Review of a nanobody designed against a Eubacteriales endonuclease domain-containing protein

The surface covered by the nanobody was a patch of helix and adjoining loop on an endonuclease domain-containing protein from Eubacteriales. It brought together residues from near both ends of the chain and mixed hydrophobic side chains with aspartates. All structures and binding outcomes here were predicted by modelling the interface, not measured.

The target sequence, possibly one domain of the protein: MTKEERHLWYDFLKDLPVTVNRQKVIGNYIVDFYCASARTIIELDGSQHYEDKGIQSDKKRDDYFNKLGLQVLRYSNEDINHNFDGVCDDILRRL

The starting nanobody: EVQLVESGGGLVQPGGSLRLSCAASGFELMFFWTSWVRQAPGKGLEWIGRISVPKSTYYNPSLKSLVTISRDNSKNTLYLQMNSLRAEDTATYYCAKDPQGSSSSSNSLDNLDYWGQGTTVTVSS

Structure prediction before any mutation:
């Protein structure tokens, strides 16, 4: 797990009253966080790790999950590091 | 039923310290922004600070050096630690729920929908 993934897990997700799974396999993909009761995937992406092709891969990945009826929430590592309160508020609003 | 109950007020000497508690029932503090607010006798409301869902704290700049807000999710209780108290800190202290926390630097009172009855702090020699 990255630093940002650990931050989101230990400082927010693990304390929620709903079960959130880390590193969940769905189809051919491994997702960062998955909440089955809300049918929601939460993904963290660092802008430093991806080229343009990484962005295109995320779109195909998200389309696959949407076809399965799963909502995908995607946040940058910058959002985690500089607007953590906003990320947590947004997740609560959309679960 | 949503309820906030402040406690820990009383008489304290100048320079002293005091910790106030706010026990919540009917909702989980961890899902909402909450604030401390005070009102000195004959004065308007003064926002002290707020704590976010993941426990980030934001303070009124004029009070930042005197106060610390914390929250214990397992006890569903909010705390206000006050140090170096002066006579001007004499006030009724309230905790309040914010159903829509969105500004981390705001000292606005506009979003506060539930308030406790308050606990009175008197700073006197």
């Amino acid at each position: 797990m990255t630093k940002e993934e650990r931050h989101l897990w230990y400082d927010f997700l693990k304390d929620l009253p709903v079960t959130v799974n880390r590193q969940k396999v769905i189809g051919n993909y491994i997702v960062d966080f998955y909440c089955a009761s809300a049918r929601t995937i939460i993904e963290l992406d660092g802008s430093q790790h991806y080229e343009d092709k990484g962005i295109q891969s995320d779109k195909k990945r998200d389309d696959y999950f949407n076809k399965l009826g799963l909502q995908v929430l995607r946040y940058s590592n910058e959002d985690i590091n500089h607007n953590f309160d906003g990320v947590c508020d947004d997740i609560l609003r959309r679960l | 039923e949503v309820q906030l109950v402040e406690s820990g007020g009383g008489l304290v000497q100048p320079g002293g310290s005091l910790r106030l508690s706010c026990a919540a029932s009917g909702f989980e503090l961890m899902f909402f922004w909450t604030s401390w607010v005070r009102q000195a006798p004959g004065k308007g409301l003064e926002w002290i600070g707020r704590i976010s869902v993941p426990k980030s704290t934001y303070y009124n700049p004029s009070l930042k050096s005197l106060v610390t807000i914390s929250r214990d999710n397992s006890k569903n209780t909010l705390y206000l630690q006050m140090n170096s108290l002066r006579a001007e800190d004499t006030a009724t202290y309230y905790c309040a729920k914010d159903p829509q926390g969105s500004s981390s630097s705001s000292n606005s009172l506009d979003n506060l929908d539930y308030w406790g009855q308050g606990t009175t702090v008197t700073v006197s020699s």

Numbering runs sequentially along each chain and follows no antibody scheme. In the binder's CDR1, M30 lay against target D15, F31 against target P17 and L92, and W33 against target D85 and D89, with a hydrogen bond to the latter. In CDR2, V53 met target F12 and L92, and P54 met target F84, D85 and C88. Binder S52, S56 and Y58, also in CDR2, each formed a hydrogen bond to target D85. Every mutant was made from the current lead, the best binder up to that point, and compared with it.

My read on W33Y with S56A was a large loss in predicted affinity. Binder W33 had bonded to target D89, and binder S56 to target D85, but the mutant could not be placed reliably. Alanine lacks the serine hydroxyl and tyrosine holds its donor in a different place from tryptophan, so either mutation could have been responsible.

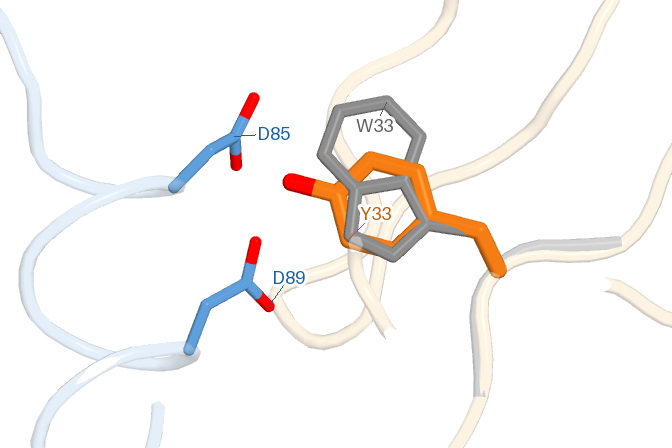
W33Y near target D85 and D89, with the mutant laid onto the earlier design's pose, the old side chain in gray, the new one in orange and target residues in blue. Each close-up shows one of several predicted models, with close polar atoms joined by dashes; only those that persist from model to model count as bonds in the text.

Upon V53I, the complex was predicted to form less readily. The valine had rested against target F12 and L92, and no dependable arrangement emerged for the isoleucine mutant. Since isoleucine is also hydrophobic and only one carbon larger, the result suggested limited room at this spot.

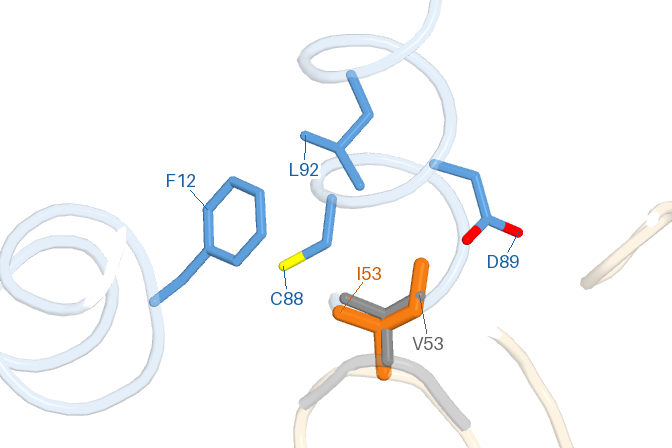
V53I with target F12, C88, D89 and L92.

The model's output for Y58H with G101K was severely impaired binding. Binder Y58 had bonded to target D85, while G101 in CDR3 only grazed target D89. The mutant's contacts were uncertain. Histidine may have been too short to replace the tyrosine hydroxyl, though its effect could not be separated from that of the lysine.

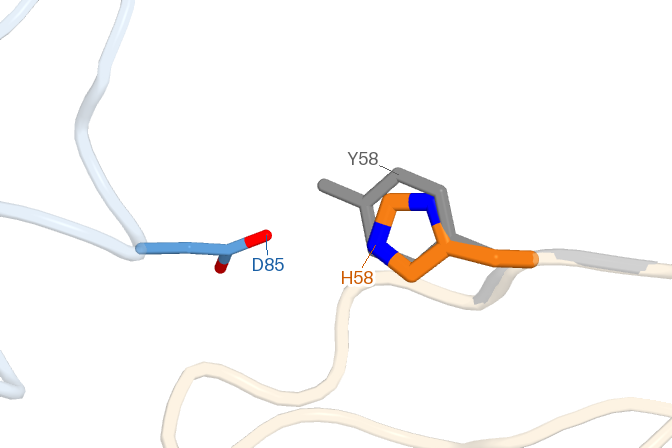
Y58H near target D85, with the mutant overlaid on the earlier design's pose.

Following Y58R and S104K, the target was expected to be bound far worse than by the current lead. S104 in CDR3 had made no lasting contact, whereas binder Y58 had supplied a hydroxyl to target D85. The model found no convincing placement. Adding positive charge to a binder facing aspartates apparently did not make up for what was removed.

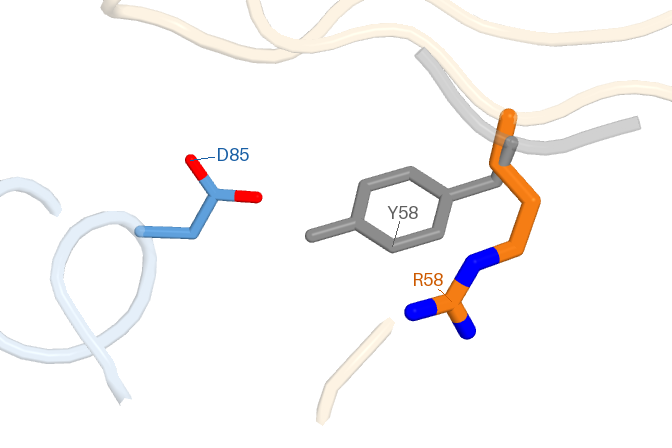
Y58R with target D85.

Bearing S52N and Y58R, the binder was predicted to hold the target much less strongly. Both original side chains had bonded to target D85, and the serine had also nestled against it. Asparagine and arginine can donate hydrogen bonds too, yet the binding mode was left unresolved, which suggested that donor length and direction mattered.

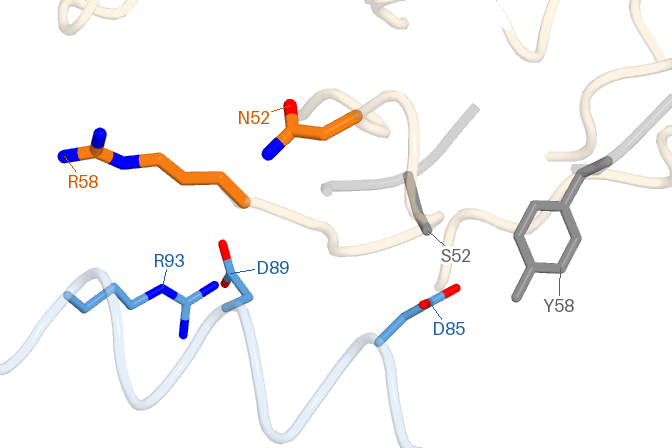
S52N and Y58R with target D85, D89 and R93.

Y58F was likely a major setback for modelled binding. This single mutation kept the aromatic ring and removed only the hydroxyl that had bonded to target D85, and that was enough to leave the binder without a reliable placement. The simplest inference was that this bond helped anchor the interface, which also fitted the histidine and arginine mutants.

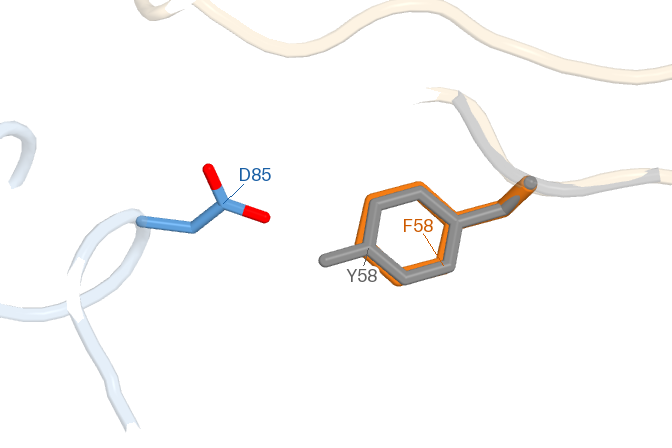
Y58F near target D85, with the mutant superposed on the earlier design's pose.

I read P54R as a probable steep loss in computed affinity. The compact proline had sat against target F84, D85 and C88, and no trustworthy contacts could be assigned to the arginine. A long, charged side chain was probably hard to accommodate against the nonpolar phenylalanine and cysteine, even with an aspartate nearby.

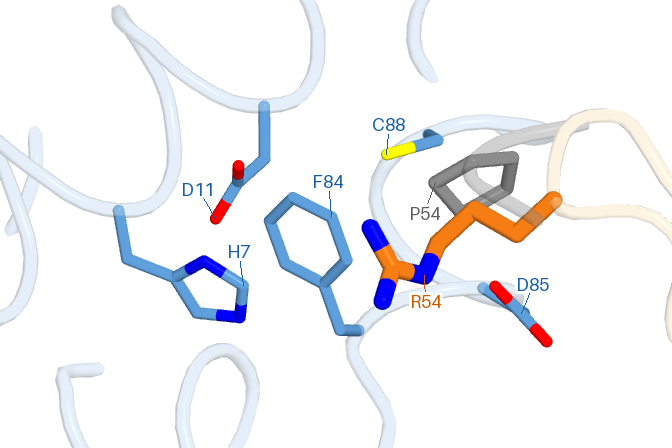
P54R with target H7, D11, F84, D85 and C88.

Upon F31L, the modelled complex formed more readily, and this mutant became the current lead. Leucine touched target P17 and L92, just as phenylalanine had. Elsewhere, binder M30 gained a contact with target L16, while binder W33 lost its packing against target D89 but kept the hydrogen bond. The smaller hydrophobic side chain may have let CDR1 settle more comfortably on the target's loop. F31L was carried forward.

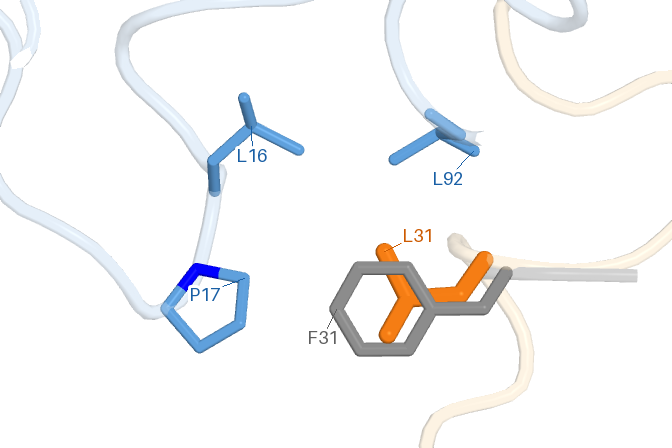
F31L with target L16, P17 and L92.

For W33R with S56I, the model returned greatly impaired binding. In the current lead, binder W33 leaned on target D85 and bonded to target D89, and binder S56 bonded to target D85. The mutant had no well-defined position. Losing the broad indole ring, trading a hydroxyl for a hydrocarbon beside a carboxylate, or both could have explained the drop.

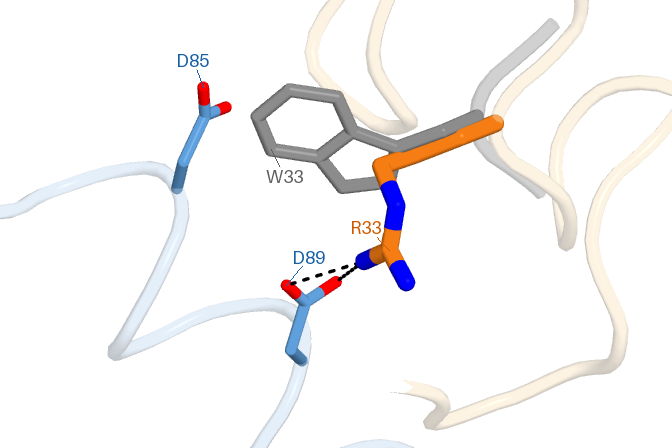
W33R with target D85 and D89.

Following P54R and G101N, the target was predicted to be held far more weakly than by the current lead. Binder P54 had fitted against target F84, D85 and C88, and binder G101 had merely brushed target D89. The new contacts could not be established. P54R alone had already been very damaging before F31L, so it was the likelier cause, and little could be learned about G101N.

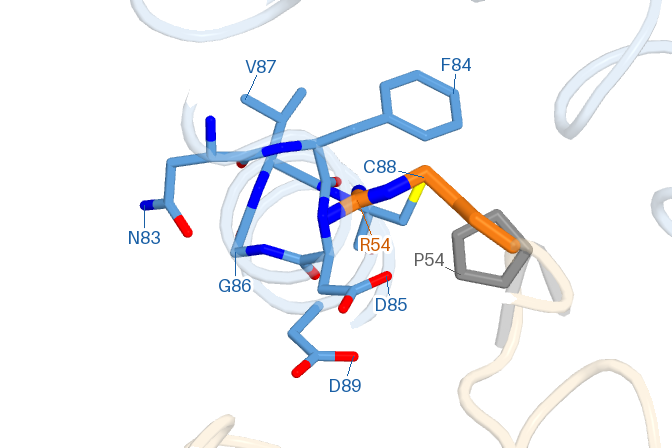
P54R near target residues N83 through D89, with the mutant laid onto the earlier design's pose.

With the S56G substitution, the binder was computed to bind much less strongly. Glycine removed the side chain that had bonded to target D85, and the model no longer settled on a binding mode. Crowding could hardly be blamed, so the lost contact was the likely reason, perhaps along with a more flexible CDR2.

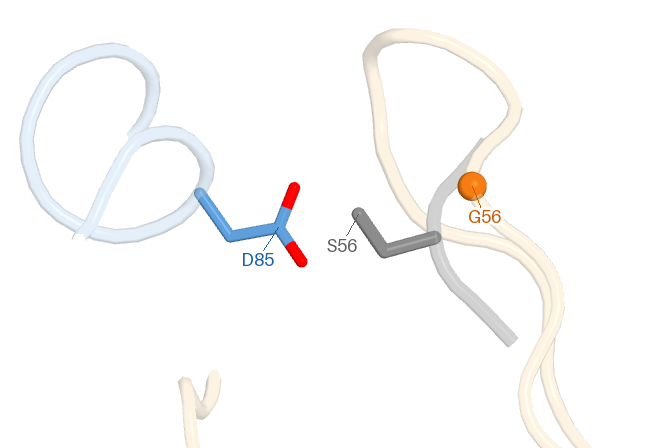
S56G with target D85.

S102Q was likely a wash for predicted binding, and it was not kept. In the current lead, S102 in CDR3 made backbone and side-chain hydrogen bonds with target D89. Glutamine made no persistent contact, but binder W33 regained its packing against that aspartate. The changes may have offset each other, or the serine's bonds may have contributed little.

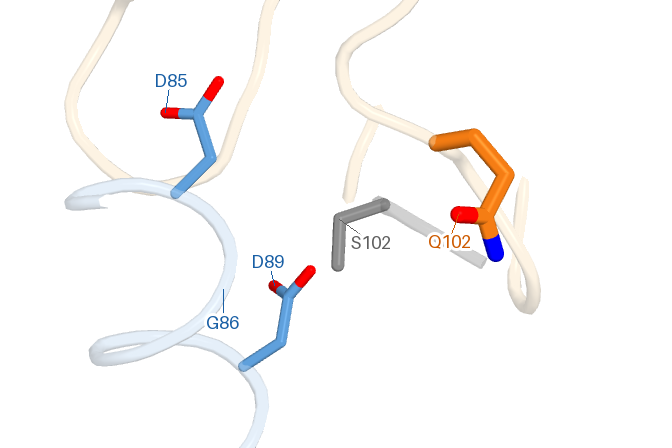
S102Q with target D85, G86 and D89.

My reading of V53L with S56Y was a sharp fall in expected affinity. Binder V53 had touched target F12 and L92, and binder S56 had bonded to target D85. Both replacements were bulkier, and the mutant's placement was unreliable. Crowding at CDR2 was plausible, as was a hydroxyl pushed out of position, but neither mutation could be singled out.

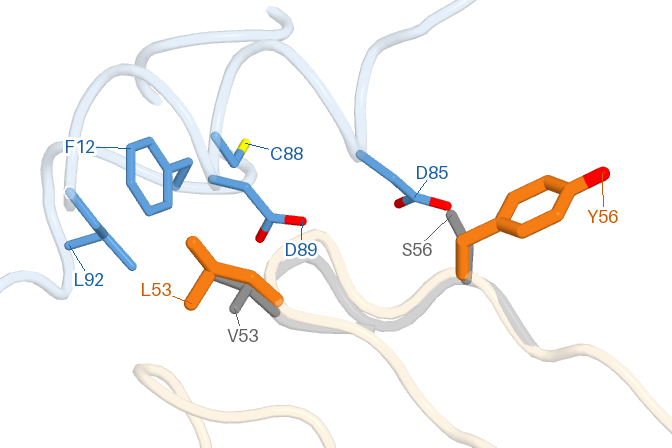
V53L and S56Y near target F12, D85, C88, D89 and L92, with the mutant overlaid on the earlier design's pose.

Upon S52D, the complex was predicted to form far less readily. The serine had both touched target D85 and bonded to it, whereas the mutant gave no credible docked arrangement. Aspartate replaced a hydrogen-bond donor with a negative charge next to another carboxylate, so repulsion probably compounded the loss of the hydroxyl.

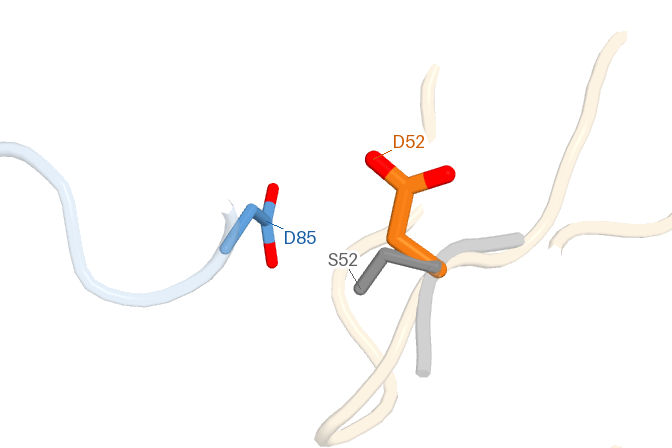
S52D near target D85, with the mutant superposed on the earlier design's pose.

The model's output for E28I with P54A was improved binding, and both mutations joined F31L in the current lead. E28 in CDR1 had made no stable contact, while isoleucine reached target P17. Binder A54 kept the contacts with target F84 and C88 but gave up the one with D85. In addition, binder M30 picked up target F12, and binder V53 picked up target C88. Isoleucine may have extended the hydrophobic contact, and the small alanine may have let its neighbours approach more closely. Neither was tested alone, so the gain belonged to the pair.

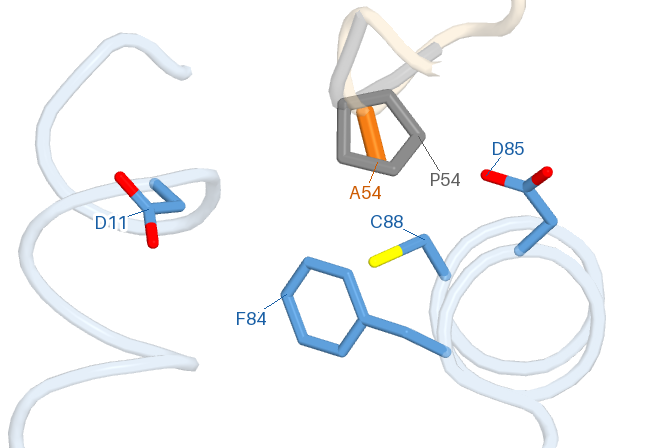
P54A with target D11, F84, D85 and C88.

Following S56K, the target was expected to be bound worse than by the current lead, and the mutation was dropped. Lysine still lay against target D85 but did not reproduce the serine's hydrogen bond, and binder M30 lost its contact with target F12. An opposite charge on a long, flexible side chain seemed a poor substitute for a short, well-placed hydroxyl.

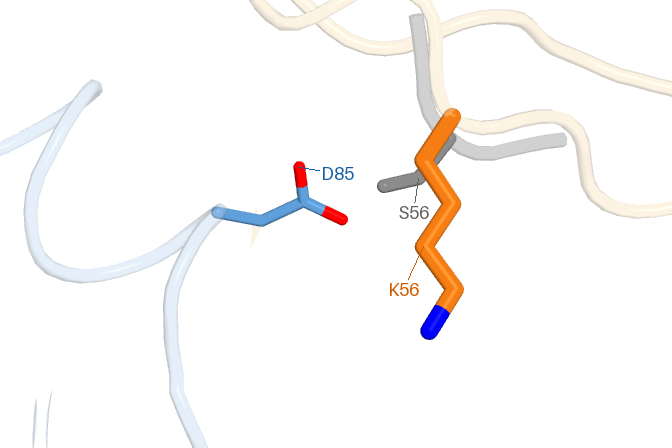
S56K with target D85.

The best design overall carried E28I, F31L and P54A. Its predicted binding was far better than that of the starting nanobody, although the interface was modelled with only moderate confidence.

Its sequence: EVQLVESGGGLVQPGGSLRLSCAASGFILMLFWTSWVRQAPGKGLEWIGRISVAKSTYYNPSLKSLVTISRDNSKNTLYLQMNSLRAEDTATYYCAKDPQGSSSSSNSLDNLDYWGQGTTVTVSS

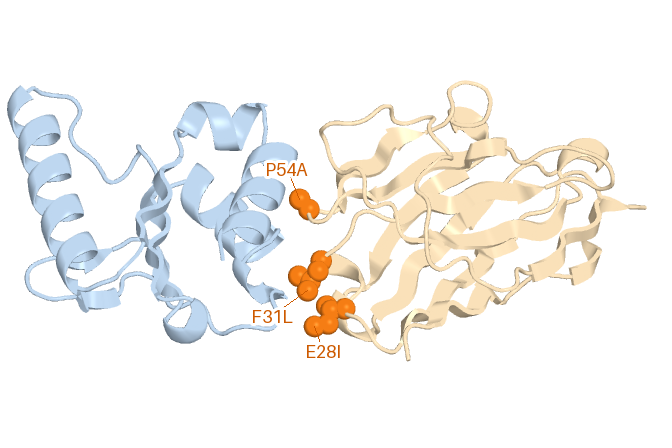
The whole final complex, with the target in pale blue, the binder in pale orange and the side chains that differ from the start as orange spheres.

Taken together, the predictions favored a binder that surrounded target D85 with hydroxyls from S52, S56 and Y58. Every mutant that altered one of these fared worse, including a single mutation at each position. Target D89 took hydrogen bonds from binder W33 and S102. The tryptophan looked worth keeping, though it was only ever changed together with S56, while position 102 tolerated glutamine. Binder framework residue N73 also bonded to target D15 in the final model, but its importance went untested.

On the hydrophobic patch formed by target F12, L16, P17, F84, C88 and L92, the predictions favored nonpolar side chains of modest size: I28, M30 and L31 in CDR1, with valine at 53 and a compact residue such as alanine at 54 in CDR2. They argued against extra bulk at binder positions 53 and 54, against an acidic residue facing target D85, and against trading any of the hydroxyls around that aspartate for a positive charge.